# Mutations in a minibinder against a Bacteroidia C_GCAxxG_C_C family protein

The binder covered a largely helical surface in the C-terminal part of its target, a C_GCAxxG_C_C family protein from Bacteroidia. This surface carried aromatic, aliphatic and charged side chains, and the 91-residue minibinder met it mainly through its own helices 1 and 5.

Target sequence: MKEIEEKAIHSFNNGMNCSQSVLTAYADHLKFDPKMALSVATGFGGGMGEMQKTCGAVTGAFMVLGIHNSKKHPENTEAVKATNEMVKKFSHYFKALYGSLDCKGILNCDFTTISGEKEFKEKDMKKNICSKCISDSIRLIELITKE

Starting binder sequence: NEDEDEDEDEDVSEEDKYKFASDLHRLASRDAKLVKSVLDRAKNKKVKKILKKLLPVAGTGKAQLYKDEFVALAKKKASFRPLFVRTLIEQ

Predicted structure:
Amino acid sequence: MKEIEEKAIHSFNNGMNCSQSVLTAYADHLKFDPKMALSVATGFGGGMGEMQKTCGAVTGAFMVLGIHNSKKHPENTEAVKATNEMVKKFSHYFKALYGSLDCKGILNCDFTTISGEKEFKEKDMKKNICSKCISDSIRLIELITKE
Amino acid sequence: NEDEDEDEDEDVSEEDKYKFASDLHRLASRDAKLVKSVLDRAKNKKVKKILKKLLPVAGTGKAQLYKDEFVALAKKKASFRPLFVRTLIEQ
């Protein structure tokens, strides 16, 4: 768990978006190709294409849960069912921590505006908020998948 | 004021709120250390009160006696769920 968390934070600090960071951190544990994972997760940064919708730490977690359940359940119908249940549980826990699943709601900052982008950088929201979302997302994955 | 700790999240169904709060009770019911940690960090008086009742019976079947009160407070008090989940994942 701490190893995965540290890998994700390192990736985030070295050029990966939130979703890429969470997903690729599981490549060794869940035995998938990290290059493919990086590519698949690319569009989910900045709350999906920088639209500040669903947080990348959340979408990255959803993808991890999907891979986890697909390996656990050979039949796709069961994998879908298990994943949906875990996605719902994850979402309730994450909303309890942050009040929202959306980047804009979590940051309380519209970084698509000039003034909001300046605030995002000046308050170091990447470090002070986004990195914590990544860490907490991984801890929630571990909590949920170990049940 | 303790009453200002009210939750008004209308985006989540009552069924989903109940399921989540019940899951928190299930986790609390089997882990006295978690209950103690949440209690030590709680500021809301009603939340403290239910956790004090639950603590001596956590890990036993008697924890079910407090399920309804726990769930009601976990749904109603906005500070309870964040505190519980934060404490849980930081252990």

All structures and effects described here were predicted by computation, and none was measured in an experiment. Each variant was made from the best design up to that point, called the working design. Residues belong to the binder unless identified as the target's.

## 1. Phe20Glu

Phe20, in helix 1, rested against target His92, Tyr93 and Ala96. The model indicated that Phe20Glu weakened the interface, and it was not kept. Glutamate still reached target His92 and Tyr93 but not Ala96, and probably covered this partly nonpolar patch less well than the ring had.

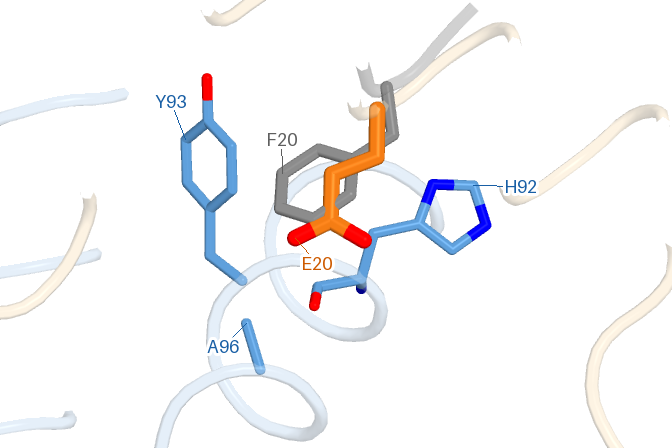
Phe20Glu beside target His92, Tyr93 and Ala96, with the old side chain in gray, the new one in orange and target residues in blue. In every panel, a dashed line is a polar contact in that particular model; the text follows the consensus of the predictions, so the two can differ.

## 2. Val85Phe

Val85, in helix 5, lay against target Tyr93 and Leu97. The Val85Phe variant was predicted to bind far less tightly than the working design and was dropped. It had no reliable bound arrangement, possibly because the ring was too bulky for the space that valine occupied.

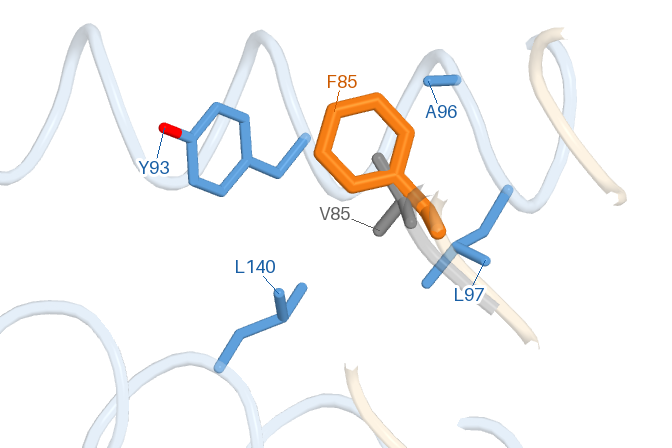
Val85Phe with target Tyr93, Ala96, Leu97 and Leu140.

## 3. Val12Asp

Val12, in the loop before helix 1, touched target His92. Val12Asp was computed to enhance affinity, and the variant became the working design. Aspartate kept that contact and added a salt bridge to target Lys95, a charge pairing unavailable to valine and the likely source of the gain.

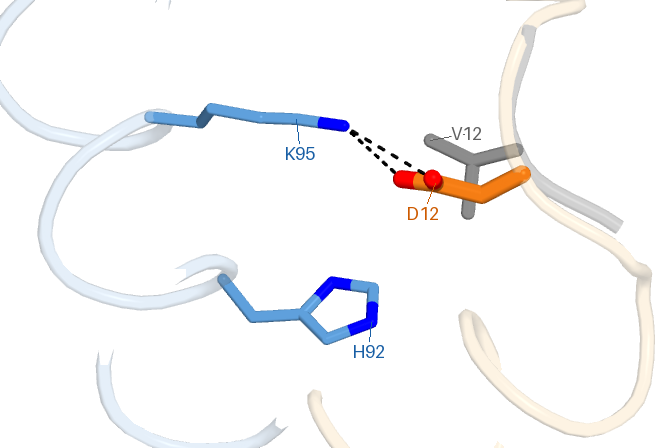
Val12Asp with target His92 and Lys95.

## 4. Arg26Tyr + Arg86Ile

Arg26, in helix 1, formed a salt bridge with target Glu147 while lying near the like charge of target Lys89. Arg86, in helix 5, leaned on target Leu97 and paired with target Asp136. In the model, Arg26Tyr + Arg86Ile greatly weakened the interface, and the pair was discarded. The binder could not be placed with confidence. Neither replacement could form a salt bridge, which may explain the loss, although their effects were not separated.

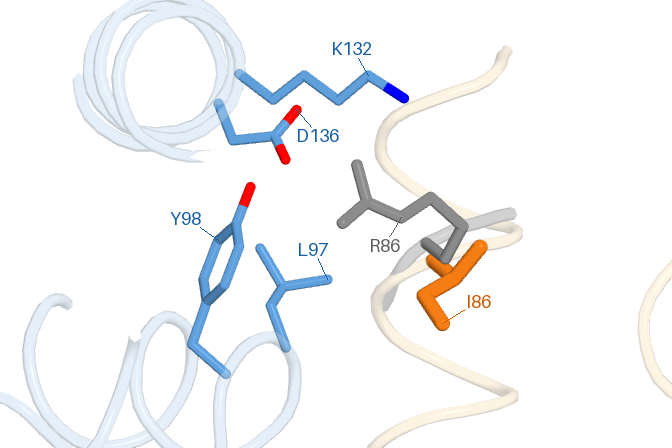
Arg86Ile with target Leu97, Tyr98, Lys132 and Asp136.

## 5. Phe20Asn + Leu24His

Phe20 covered target His92, Tyr93 and Ala96, and Leu24, a turn further along helix 1, touched the same tyrosine. The Phe20Asn + Leu24His variant was expected to bind much less tightly and was set aside. No dependable complex emerged. Together, the more polar side chains probably deprived helix 1 of hydrophobic packing around target Tyr93.

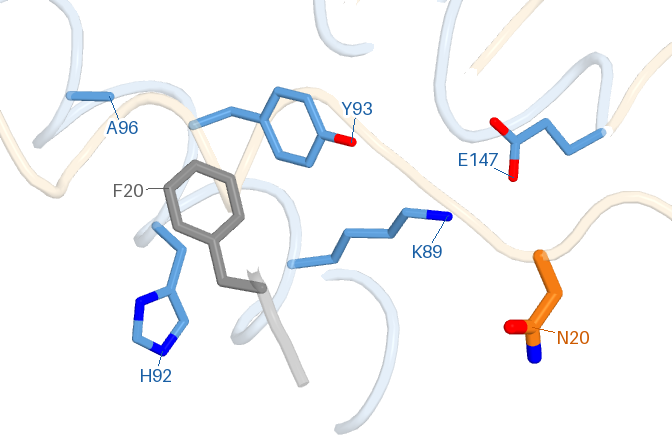
Phe20Asn, overlaid on the earlier design's pose, with target Lys89, His92, Tyr93, Ala96 and Glu147.

## 6. Arg86Phe

Arg86 combined packing against target Leu97 with a salt bridge to target Asp136. Arg86Phe was a strongly affinity-reducing change in the model and was not adopted. The ring only grazed target Leu97 and the salt bridge was gone, though Ile89 now reached that leucine. Arginine's long, flexible chain and charged tip appeared to suit this mixed surface better.

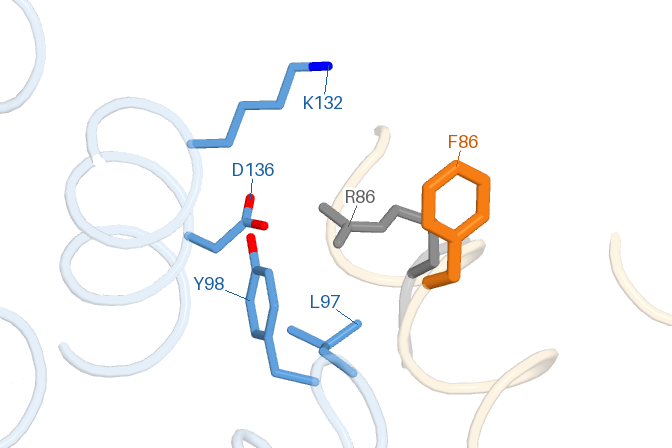
Arg86Phe with target Leu97, Tyr98, Lys132 and Asp136.

## 7. Val85Asn

In the working design, Val85 contacted target Tyr93, Ala96 and Leu97. The model indicated a much weaker interface for Val85Asn, so valine stayed. The binding mode became uncertain. Because asparagine is close to valine in size, the likely cost was placing a polar amide against a nonpolar surface.

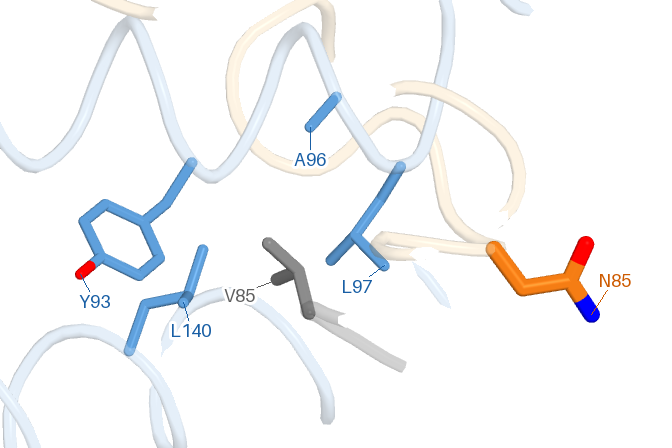
Val85Asn, overlaid on the earlier design's pose, with target Tyr93, Ala96, Leu97 and Leu140.

## 8. Arg26Gly

Arg26 paired with target Glu147 and sat close to target Lys89. Taken alone, Arg26Gly was predicted to loosen binding, and it was rejected. Glycine made no lasting target contact, and Asp23 lost its hydrogen bond to target Tyr93, while Ile89 gained contact with target Leu97. Losing the salt bridge, perhaps along with some helix stability, apparently outweighed any relief of charge repulsion.

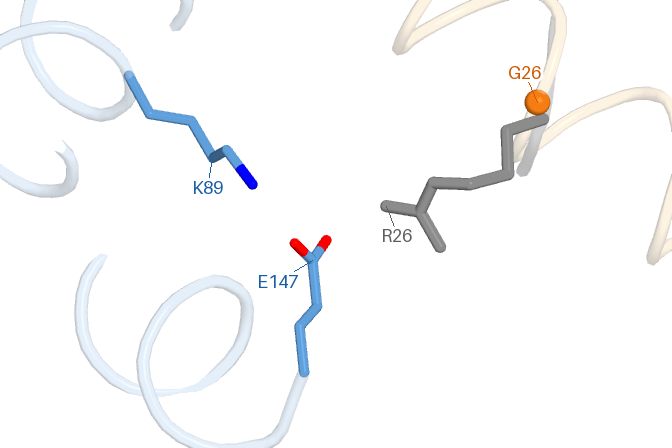
Arg26Gly with target Lys89 and Glu147.

## 9. His25Phe + Leu27His

In helix 1, His25 had no persistent target contact, whereas Leu27 lay against target Tyr93. His25Phe + Leu27His was modelled as affinity-enhancing, and both mutations entered the working design. His27 formed hydrogen bonds to target Tyr93 and Glu147, while Phe25 did not engage the target. The polar imidazole ring offered the more direct explanation, but neither mutation was examined alone.

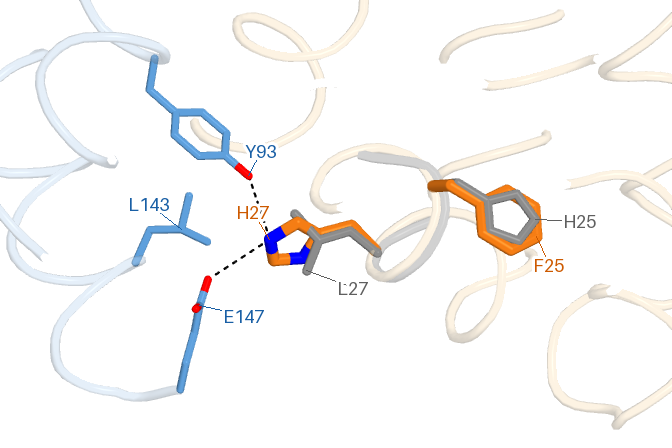
Leu27His and His25Phe with target Tyr93, Leu143 and Glu147.

## 10. Asp12Asn + Phe20Ser

Asp12 touched target His92 and paired with target Lys95, while Phe20 spanned target His92, Tyr93 and Ala96. According to the model, Asp12Asn + Phe20Ser weakened the interface severely, and neither was retained. Asn12 no longer held the target, and Ser20 reached only target His92.

Nearby, Asp16 gained a salt bridge to target Lys95. Asp23 lost its salt bridge to target Lys89 and its hydrogen bond to target Tyr93, instead packing against that tyrosine and hydrogen-bonding to target His92. These shifts seemed unable to offset the joint loss of a charge and an aromatic ring.

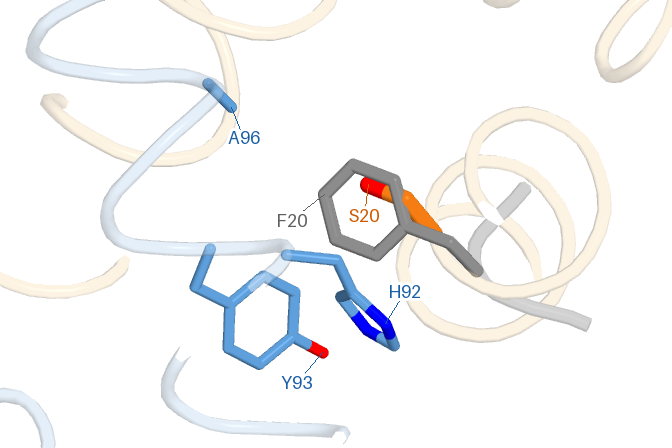
Phe20Ser with target His92, Tyr93 and Ala96.

## 11. Ala32Pro

Ala32, in helix 2, made no consistent contact with the target. The Ala32Pro variant was expected to bind about as tightly as the working design, which remained in place. Proline also stayed clear of the target, perhaps explaining the tolerance. A salt bridge appeared between Glu90 and target Lys132 without evident benefit.

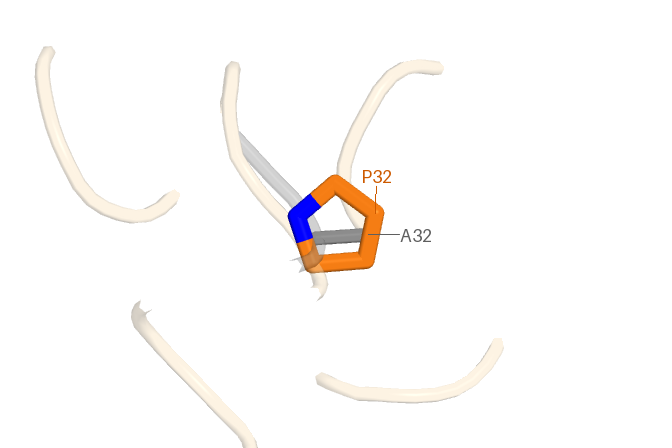
Ala32Pro, with no target residue near enough to be drawn.

## 12. Arg26Val + Ile89Gln

Arg26 bridged to target Glu147 near target Lys89, and Ile89, in helix 5, rested on target Asp136 and Arg139. Arg26Val + Ile89Gln was computed to reduce affinity sharply and was dropped. The model did not settle on a bound position. Removing Arg26 had already been unfavorable in variant 8, so the effect of making position 89 polar remained unresolved.

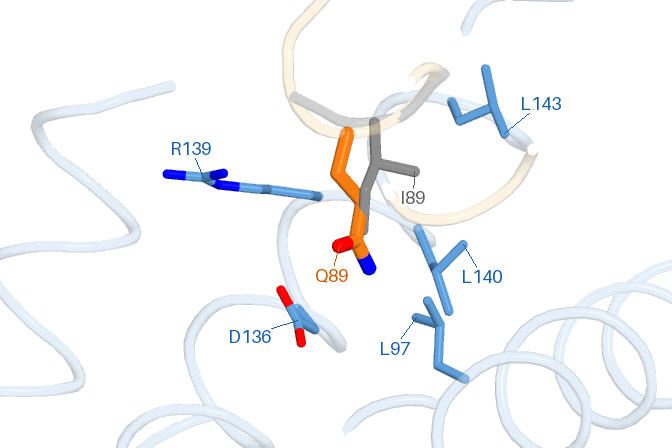
Ile89Gln, overlaid on the earlier design's pose, with target Leu97, Asp136, Arg139, Leu140 and Leu143.

## 13. Leu88Val

Leu88, in helix 5, met target Leu143. The model indicated that Leu88Val weakened the interface, so leucine was kept. Valine preserved the contact, but His27 lost its hydrogen bond to target Glu147. The shorter, beta-branched side chain may have altered how the helices sat on the target.

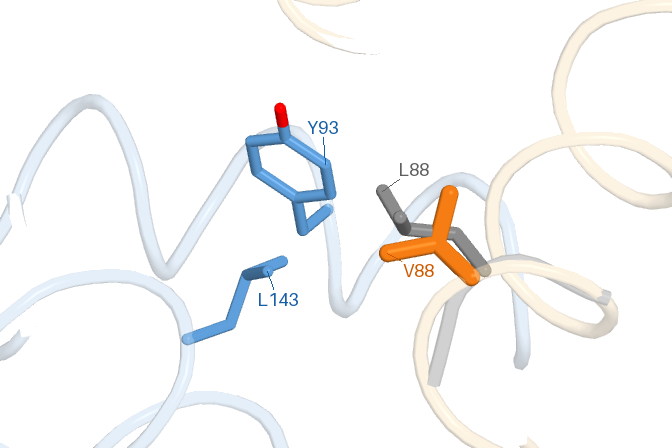
Leu88Val with target Tyr93 and Leu143.

## 14. Arg81Lys

Arg81, in helix 5, only brushed target Ala96. The Arg81Lys variant was predicted to bind about as tightly as the working design and was not carried forward. Lysine kept both the charge and the marginal contact, consistent with a conservative exchange at the edge of the interface.

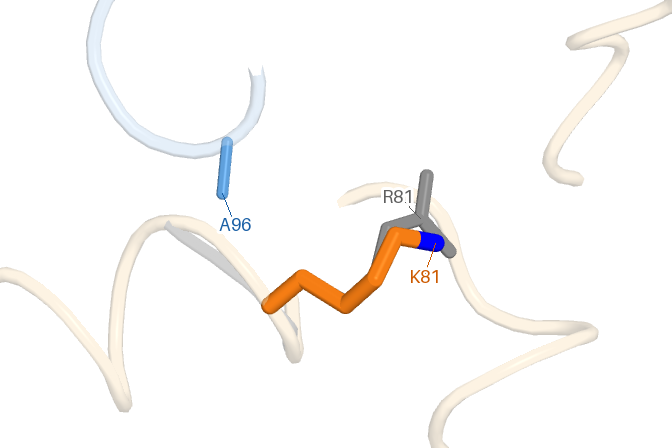
Arg81Lys with target Ala96.

## 15. Pro82Lys

Pro82, in helix 5, made glancing contact with target Ala96 and Leu97. Pro82Lys was an affinity-enhancing change in the model and joined the working design. Lysine packed against target Leu97 without forming a salt bridge, suggesting that its long aliphatic stem mattered more than its charge.

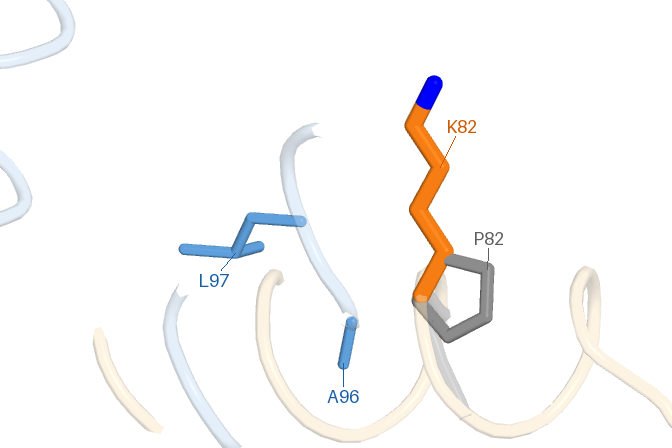
Pro82Lys with target Ala96 and Leu97.

## 16. Leu65Arg

Leu65, in helix 4, had no regular partner on the target. Leu65Arg left the modelled interface about as strong as before and was not adopted. Arginine found no partner either, so the added charge was probably too remote to matter.

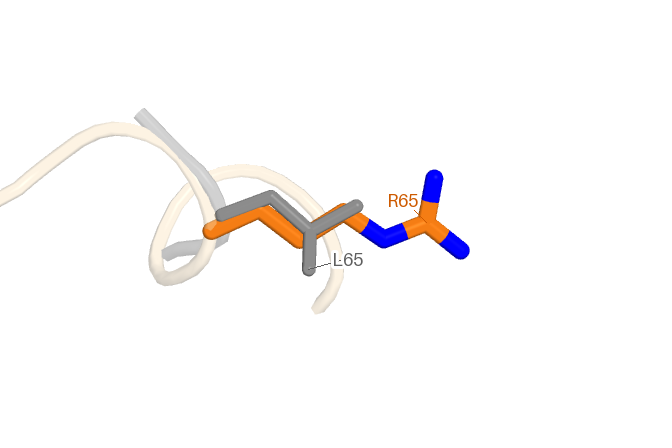
Leu65Arg, with no target residue close enough to show.

## 17. Val85Pro

Val85 sat against target Tyr93, Ala96 and Leu97. The Val85Pro variant was expected to bind far less tightly and was discarded. No trustworthy placement was obtained. Proline lacks a backbone amide hydrogen and may have distorted helix 5 where it met the target.

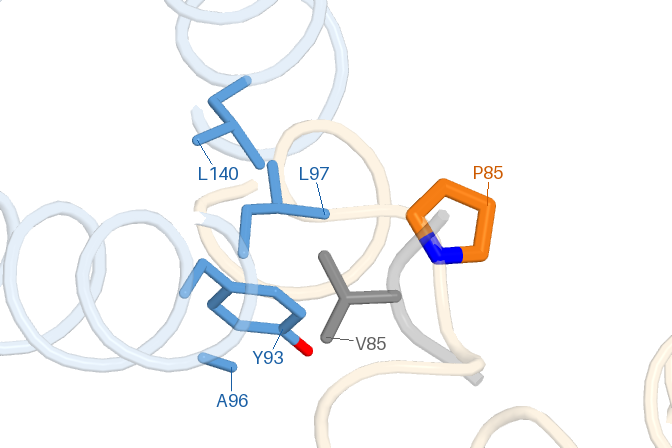
Val85Pro, overlaid on the earlier design's pose, with target Tyr93, Ala96, Leu97 and Leu140.

## 18. Val85Phe

Val85Phe was also made in the updated working design, where valine contacted target Tyr93, Ala96 and Leu97. It was computed to be strongly affinity-reducing and was rejected. This time the ring was placed against target Tyr93, Leu97, Leu140 and Leu143. Ile89 also reached target Leu97, and Asp23 no longer lay near the like charge of target Glu147.

However, target Tyr93 lost its packing with Leu24 and its hydrogen bond with His27. The larger side chain probably gained its own contacts at the expense of the fit of helix 1.

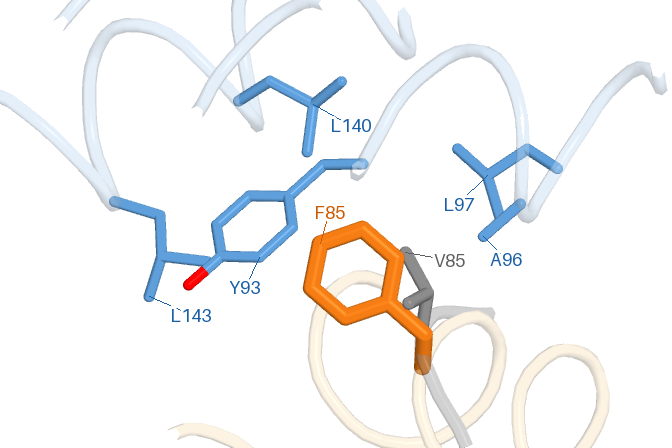
Val85Phe with target Tyr93, Ala96, Leu97, Leu140 and Leu143.

## 19. Glu4Asp

Glu4, in the acidic N-terminal loop, made no sustained target contact. The model indicated that Glu4Asp left interface strength essentially intact, and the working design was unchanged. Aspartate kept the charge and likewise stayed off the target, which probably explains the result. Glu90 approached the like charge of target Asp136 at no evident cost.

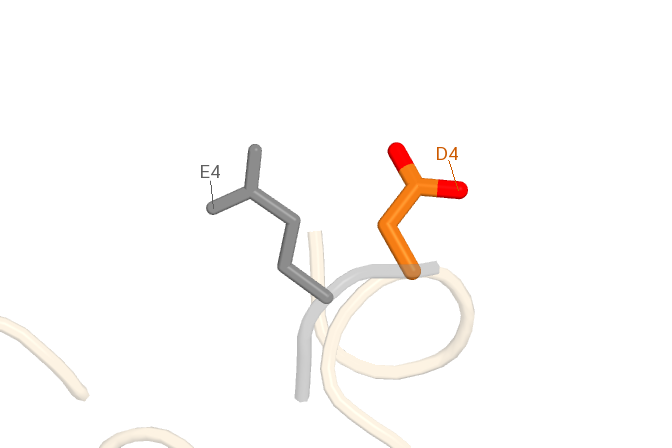
Glu4Asp, with the old binder overlaid on the new pose and no target residue near enough to be drawn.

## The final design

The best design overall was variant 15, carrying Val12Asp + His25Phe + Leu27His + Pro82Lys. It was predicted to bind far better than the starting design, and its interface was modelled with confidence.

Final binder sequence: NEDEDEDEDEDDSEEDKYKFASDLFRHASRDAKLVKSVLDRAKNKKVKKILKKLLPVAGTGKAQLYKDEFVALAKKKASFRKLFVRTLIEQ

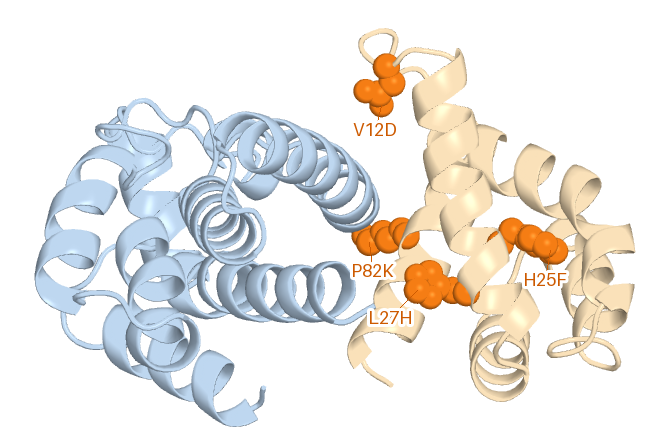
The whole final complex, with the target in pale blue, the binder in pale orange and side chains that differ from the start as orange spheres.

## What the target wants from a binder

The predictions favored closely fitted hydrophobic packing around target Tyr93, Ala96 and Leu97. This came from an aromatic ring at binder position 20 and a compact nonpolar side chain at 85, accompanied by Leu24 and the long stem of Lys82. Leucine was preferred to valine at 88, against target Leu143. Ile89 extended the packing to target Asp136 and Arg139, although neither it nor Leu24 was mutated alone.

Around this core, the predictions favored complementary polar groups: Asp12 for target Lys95, Arg26 for target Glu147 and Arg86 for target Asp136. His27, introduced together with Phe25, hydrogen-bonded to target Tyr93 and Glu147. Asp23, which was never mutated, engaged target Lys89 and Tyr93.

The predictions disfavored a bulky ring, a polar amide or proline at position 85, polar replacements at 20, and removal of the arginines at 26 and 86. The substitutions at positions 4, 32, 65 and 81, at or beyond the edge of the interface, made little predicted difference.